Reshaping a minibinder against a bacteriocin immunity protein

The site on this Lactobacillaceae bacteriocin immunity protein posed a problem of mixed chemistry. Its helices displayed leucine, isoleucine and tyrosine among acidic, basic and amide side chains, with more charge in the adjoining loops. A binder had to cover the nonpolar surface without stripping water from polar groups and leaving them unpaired.

Target sequence: MNQTDIDREKAKNNIKKLLQQLDQTSARPAELLDIIDVLLQVYSKLDQTKEPAVLINHLINYLRSTALKGKLHFPPAEEKIIIELEILGQKAGINGNYLGGYNDKSQFYNIFEQVPYRK

Starting minibinder, 92 residues: GVTLEEILRAAREIEANAGEDNFDAMIKAAQLTRAYFLRLKREGRAGEREAVFRQILRANKDPYFLRILLRILRIVLPDAEVDRFERLVEAS

Structure prediction before any mutation:
Amino acid sequence: MNQTDIDREKAKNNIKKLLQQLDQTSARPAELLDIIDVLLQVYSKLDQTKEPAVLINHLINYLRSTALKGKLHFPPAEEKIIIELEILGQKAGINGNYLGGYNDKSQFYNIFEQVPYRK
Amino acid sequence: GVTLEEILRAAREIEANAGEDNFDAMIKAAQLTRAYFLRLKREGRAGEREAVFRQILRANKDPYFLRILLRILRIVLPDAEVDRFERLVEAS
């Protein structure tokens, strides 16, 4: 199994765990719902991407920026998972491919999809 | 487009395979429901959403699936509507 397949599998497993942890909270701030939406979109696209580390790099940039905007604080169990994804996404930076990282969740949708915005 | 029968089939399959790792199937079923509910609004039929949700509840009672479903619906539906659906889940 090559490194790209390992990275894809690690990314999928960590996103699943993060979604499961986030499901246990009743908190509903708009920024958290946007992060969950993006996690779902990335989870769906990981099987199709040729560069899982690049997609995860973009995910983590979005997640950290959006969490800062919403003043969200992740419990230690969630933070551990996010850090594992950060390490994986850093491989994209090492490979010289970091130029994406927009702060809009539309980057995780196709051009023809309706992007759901809250507020 | 997504049909009600597709959603109910997906919900029943999750219930039939209880005890297996159904996470991908749960996400797919919830995303189908989200797409269907958005179409109902676009068609002026948003009032039918509660009846559809009650049919989903009859097809699948797994609390983990229902929690995933409600979270995904909250992304796109008004809080008051999702709160009503939560109460339906609690009453069942």

All structures and outcomes here were computed predictions of the interface, with no experiment behind them.

The binder met the target mainly through helix 2, which carried Phe23, Asp24, Ile27 and Arg34, and helix 4, whose contacts ran from Tyr64 to Val76. Each mutant was made from the best design so far, called the parent, and compared with it.

1. I75Q replaced a helix 4 isoleucine that lay against the target's Asp37 and Pro116. The modelled interface improved, and this mutant became the parent. Gln75 kept only the proline contact, and the binder shifted: its Asp24 formed a salt bridge with target Lys12, its Gln31 hydrogen-bonded to target Ser44, and its Ile27 moved from target Leu40 to Tyr43. The new pairings probably outweighed the losses, which included the bridge from binder Arg34 to target Asp37.

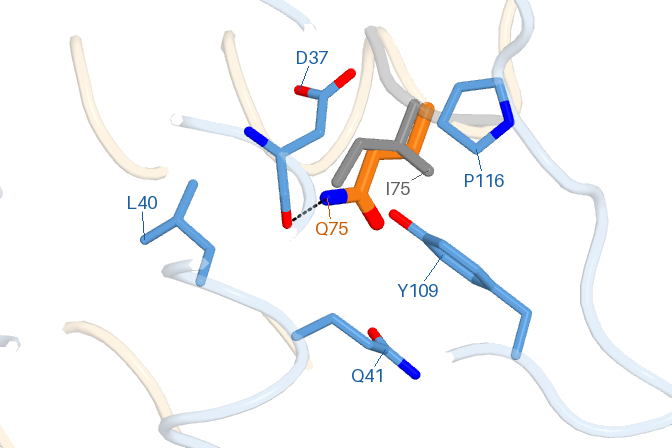
I75Q near target Asp37 and Pro116, with the old binder laid onto the new pose, the old side chain gray, the new one orange and target residues blue. In every panel, a dashed line is a polar contact in that particular model; the description keeps to bonds found in a majority of the models.

2. I27L, Q31P, L38K and R67Y came together. In the parent, Ile27 touched target Tyr43, Gln31 bonded to target Ser44, Leu38 grazed target Gln114, and Arg67 paired with target Asp23. The modelled interface deteriorated sharply, and the binder could not be placed reliably. Proline may have distorted helix 2 while tyrosine removed a charge pair, but their effects could not be separated.

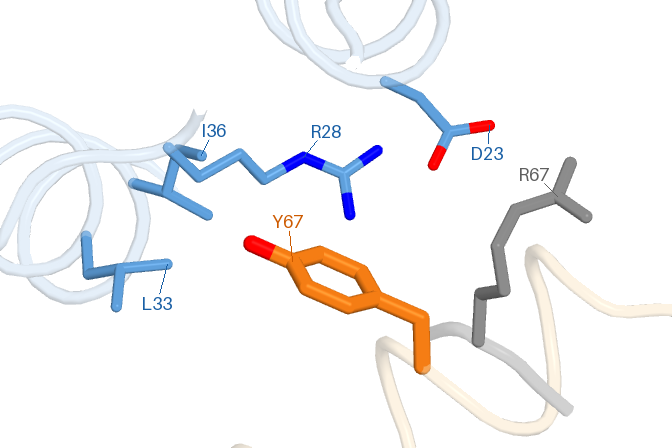
R67Y with target Asp23, Arg28, Leu33 and Ile36.

3. Q31H changed only the helix 2 glutamine that hydrogen-bonded to target Ser44. The modelled interface deteriorated. Histidine still bonded to the same serine, so the contacts did not explain the result.

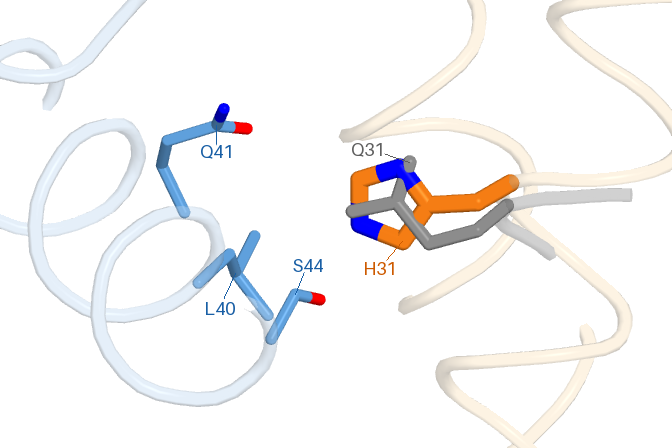
Q31H beside target Leu40, Gln41 and Ser44.

4. I72M exchanged a helix 4 isoleucine that just reached target Leu40. With methionine there, the modelled interface deteriorated. The new side chain brushed target Ser44 instead, perhaps trading a compact nonpolar fit for a flexible chain beside a polar group.

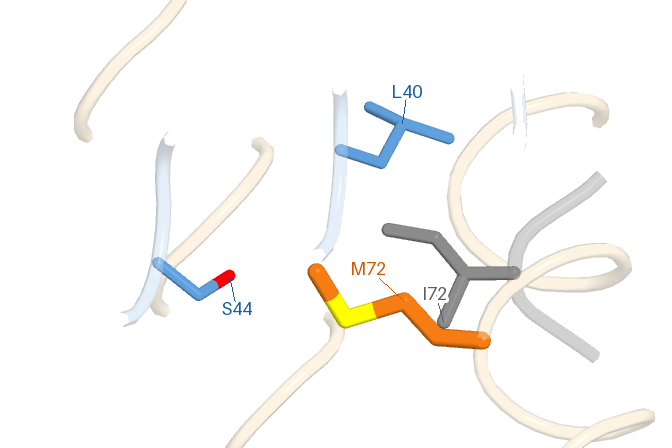
I72M with target Leu40 and Ser44.

5. Y64L removed a helix 4 ring that rested against the target's Gln20 and Asp23. A large deterioration of the modelled interface followed. Leucine retained only the Asp23 contact, suggesting that a broad, flat ring spanned this stretch of target helix better than a shorter, branched chain.

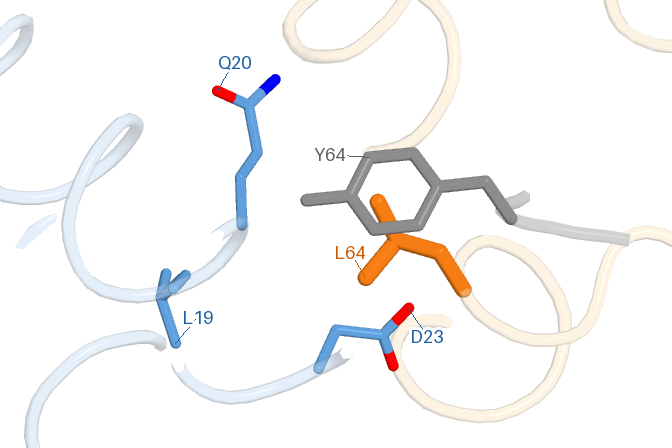
Y64L facing target Leu19, Gln20 and Asp23.

6. This mutant combined F23L, I27V, R34K and R67P. Binder Phe23 had nestled among target Lys16, Leu19 and Tyr43, the last also touched by binder Ile27, while the two arginines bridged to target Glu113 and Asp23, respectively. The modelled interface deteriorated severely, leaving no dependable binding geometry. A proline within helix 4 and the loss of the phenyl ring were both plausible causes.

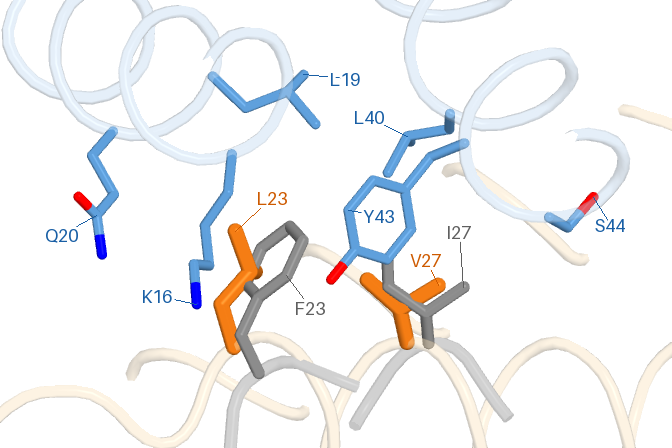
F23L and I27V with target Lys16, Leu19, Leu40 and Tyr43.

7. D24I, Q31G, R67Q and R71L altered polar residues on both helices. The aspartate had bonded to target Lys12 and Tyr43, the glutamine to target Ser44, and Arg67 to target Asp23, while Arg71 lay across target Ile36 and Leu40. The modelled interface deteriorated. In a shifted pose, Ile24 touched target Tyr43, Gln67 and Leu71 both leaned on target Asp23, and Gly31 had no stable partner. Binder Asp21 also lost its bridge to target Lys16. Although binder Arg34 regained target Asp37, exchanging several polar bonds for simple packing probably cost more than it returned.

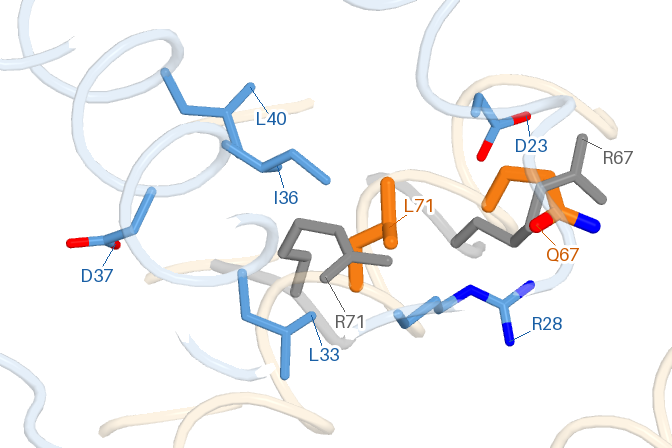
R71L and R67Q near target Asp23, Ile36 and Leu40.

8. F23Y, Q31M, R67A and Q75V changed the ring held by target Lys16, Leu19 and Tyr43, along with the respective partners of target Ser44, Asp23 and Pro116. Here the modelled interface deteriorated greatly, and no trustworthy pose emerged. Methionine and alanine could hardly have reproduced the former polar bonds, though the added hydroxyl or the valine may also have mattered.

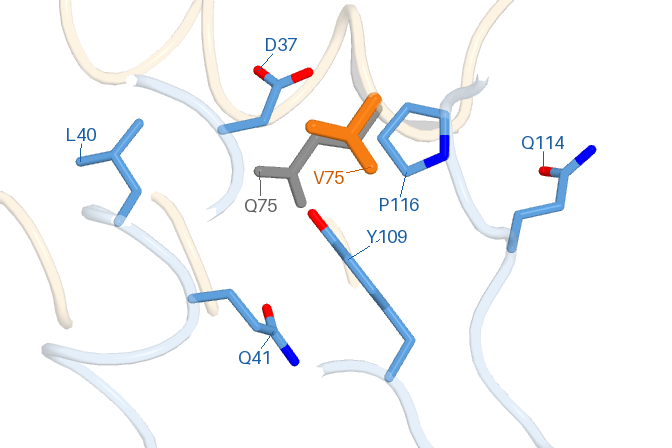
Q75V, with the mutant laid onto the parent's pose, near target Asp37 and Pro116.

9. R34M replaced the helix 2 arginine that lay along target Glu113 and formed a salt bridge with it. The modelled interface deteriorated steeply. Methionine found no lasting target contact, implying that a long side chain was not enough and that the charged tip mattered.

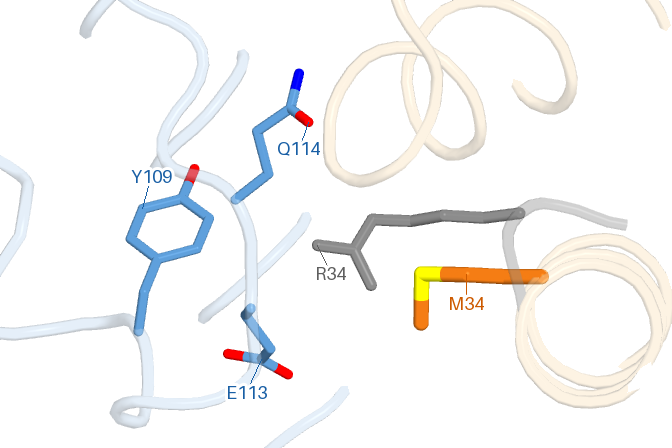
R34M with target Tyr109, Glu113 and Gln114.

10. F23W, R34H, R71M and Q75E were made together. The phenylalanine had contacted target Lys16, Leu19 and Tyr43; Arg34, target Glu113; Arg71, target Ile36 and Leu40; and the glutamine, target Pro116. The modelled interface deteriorated so far that the binder's position became uncertain. Tryptophan may have crowded its site, and the loss of positive charge may have suited the target's acids poorly, but neither effect was isolated.

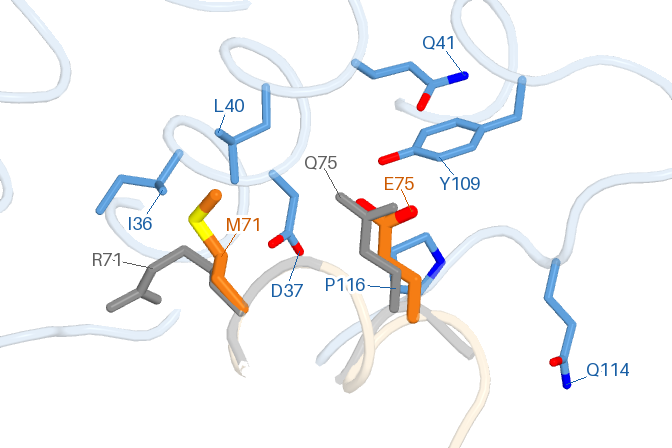
R71M and Q75E, with the mutant laid onto the parent's pose, near target Ile36, Asp37, Leu40 and Pro116.

11. This mutant carried I27V, L38V, Y64F and R74Y. Beforehand, Ile27 touched target Tyr43, Leu38 skimmed target Gln114, Tyr64 covered target Gln20 and Asp23, and Arg74 sat near the similarly charged target Arg118. The modelled interface improved, and all four substitutions passed into the new parent. As the pose adjusted, Val27 added target Leu40 and Phe64 added target Leu19, while Val38 kept its faint contact. Tyr74 lay against target Arg28 and made a backbone hydrogen bond to target Arg118. Binder Gln31 gained a bond to target Gln41, and binder Arg34 bridged to target Asp37. Better nonpolar coverage and less repulsion probably helped, although no single substitution could take the credit.

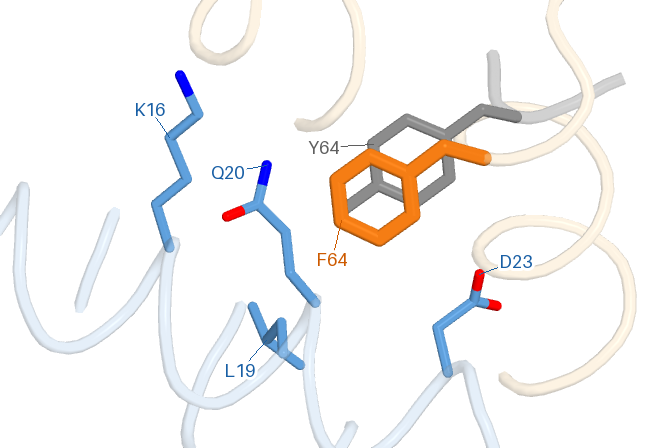
Y64F facing target Lys16, Leu19, Gln20 and Asp23.

12. K41A, L66H, Y74R and V76L were combined. Binder Lys41 had been near target Lys119, Tyr74 had engaged target Arg28 and Arg118, and Val76 had touched target Pro116, whereas binder Leu66 had no regular target partner. The modelled interface deteriorated. Leu76 moved to target Gln114, and the other new residues made no persistent contact. The binder shifted, separating its Val27, Gln31 and Arg34 from target Leu40, Gln41 and Asp37, respectively. Returning arginine to a basic neighborhood may have contributed.

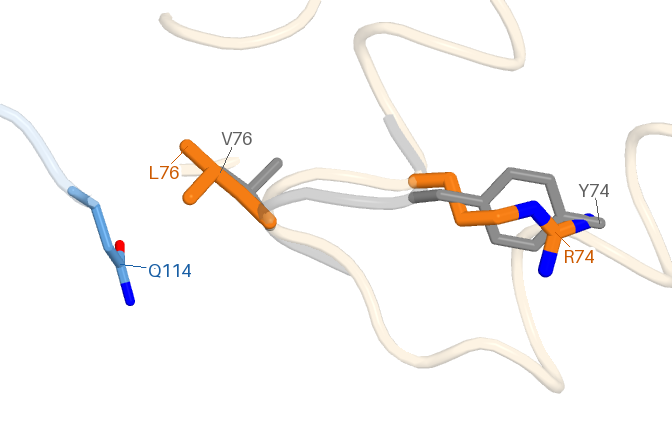
Y74R and V76L with target Gln114, the old binder laid onto the new pose.

13. A30Y enlarged a helix 2 alanine that had no consistent contact with the target. The modelled interface deteriorated. Tyr30 and binder Ile72 now reached target Leu40, but binder Ile68 lost it, and binder Arg71 lost its hydrogen bond to the backbone of target Leu22. The ring seemed to win its contact by disturbing its neighbors.

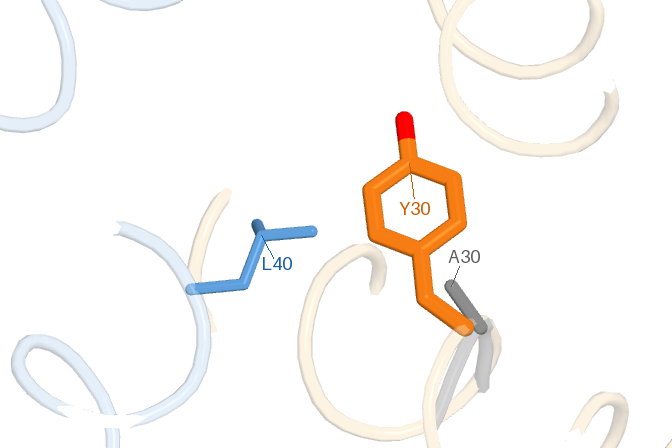
A30Y beside target Leu40.

14. D21S, R34E, F64I and D79H came next. Binder Asp21, Arg34 and Asp79 had formed salt bridges with target Lys16, Asp37 and Arg118, respectively, and Phe64 had covered target Leu19, Gln20 and Asp23. The modelled interface deteriorated drastically, with no credible placement of the binder. Lost charge pairs, a glutamate facing an aspartate and the missing ring could each have played a part.

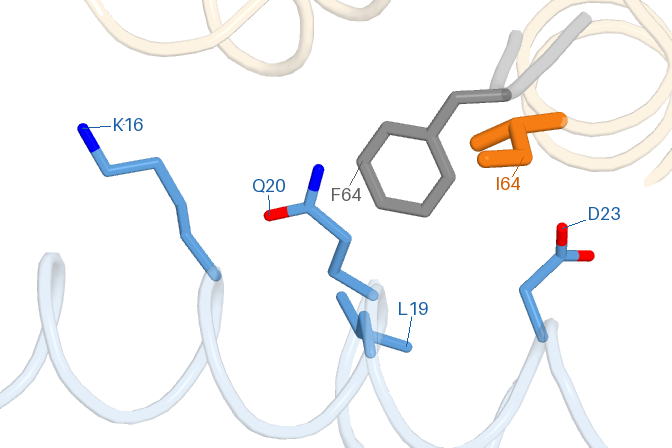
F64I with target Lys16, Leu19, Gln20 and Asp23.

15. L66Q changed a helix 4 leucine that lacked any sustained target contact. The modelled interface deteriorated. Glutamine made none either, while target Pro116 switched partners from binder Val76 to Gln75. The contacts gave no clear explanation, though leucine may have supported the binder's own fold.

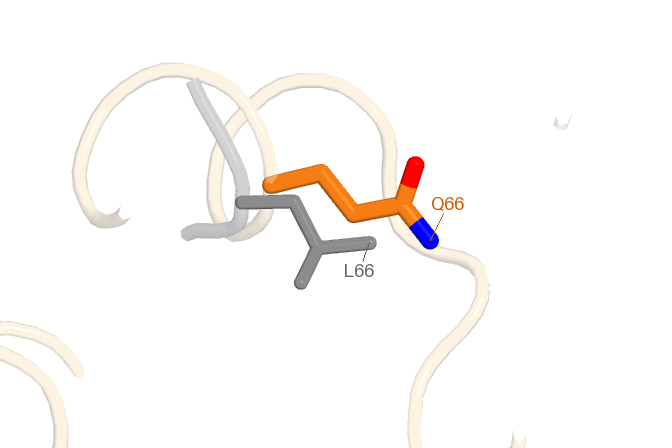
L66Q, with no target residue close enough to be drawn.

16. F23I replaced the helix 2 ring seated among target Lys16, Leu19 and Tyr43. The modelled interface deteriorated heavily. Isoleucine failed to reach Leu19, and binder Val27 lost target Tyr43. New contacts from binder Tyr74 and Gln75 to target Leu33 did not compensate. The phenyl ring probably filled this patch in a way that a branched chain could not.

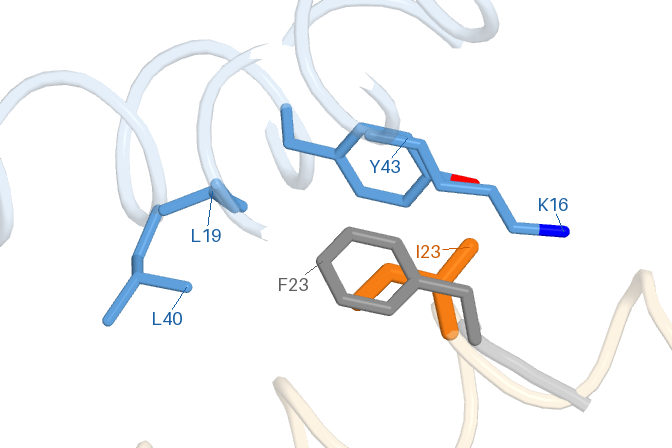
F23I among target Lys16, Leu19, Leu40 and Tyr43.

The best design was mutant 11, carrying I27V, L38V, Y64F, R74Y and the inherited I75Q. Its modelled interface was predicted with confidence and had improved greatly over the start.

Final sequence: GVTLEEILRAAREIEANAGEDNFDAMVKAAQLTRAYFVRLKREGRAGEREAVFRQILRANKDPFFLRILLRILYQVLPDAEVDRFERLVEAS

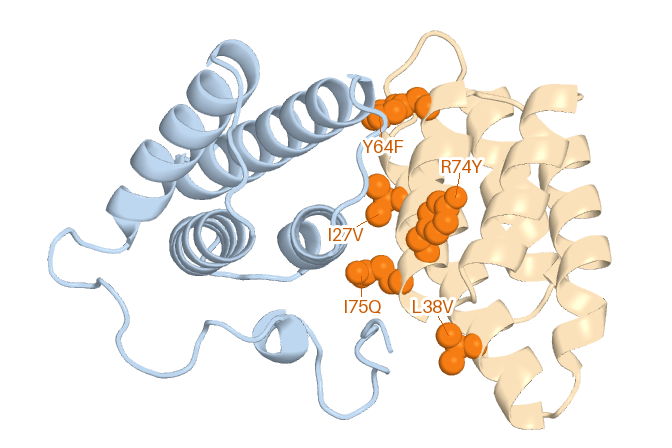
The final complex, with the target pale blue, the binder pale orange and side chains that differ from the start as orange spheres.

The predictions favored aromatic rings at binder positions 23 and 64, both phenylalanine in the end and both touching target Leu19. They also favored arginine at 34 within reach of a target acid, glutamine at 31 for target Gln41 and Ser44, and glutamine at 75, which finally bonded to target Asp34 and Lys105. Single substitutions supported each of these preferences. Evidence from combined substitutions was less direct, but pointed to valine at 27, tyrosine at 74 beside the target's arginines, arginines at 67 and 71 around target Asp23, and aspartates at 21, 24 and 79 opposite basic residues. The predictions disfavored replacing either central ring with a branched chain, stripping salt bridges, adding bulk at 30, placing methionine at 72 or a polar residue at 66, and probably putting proline in either contact helix.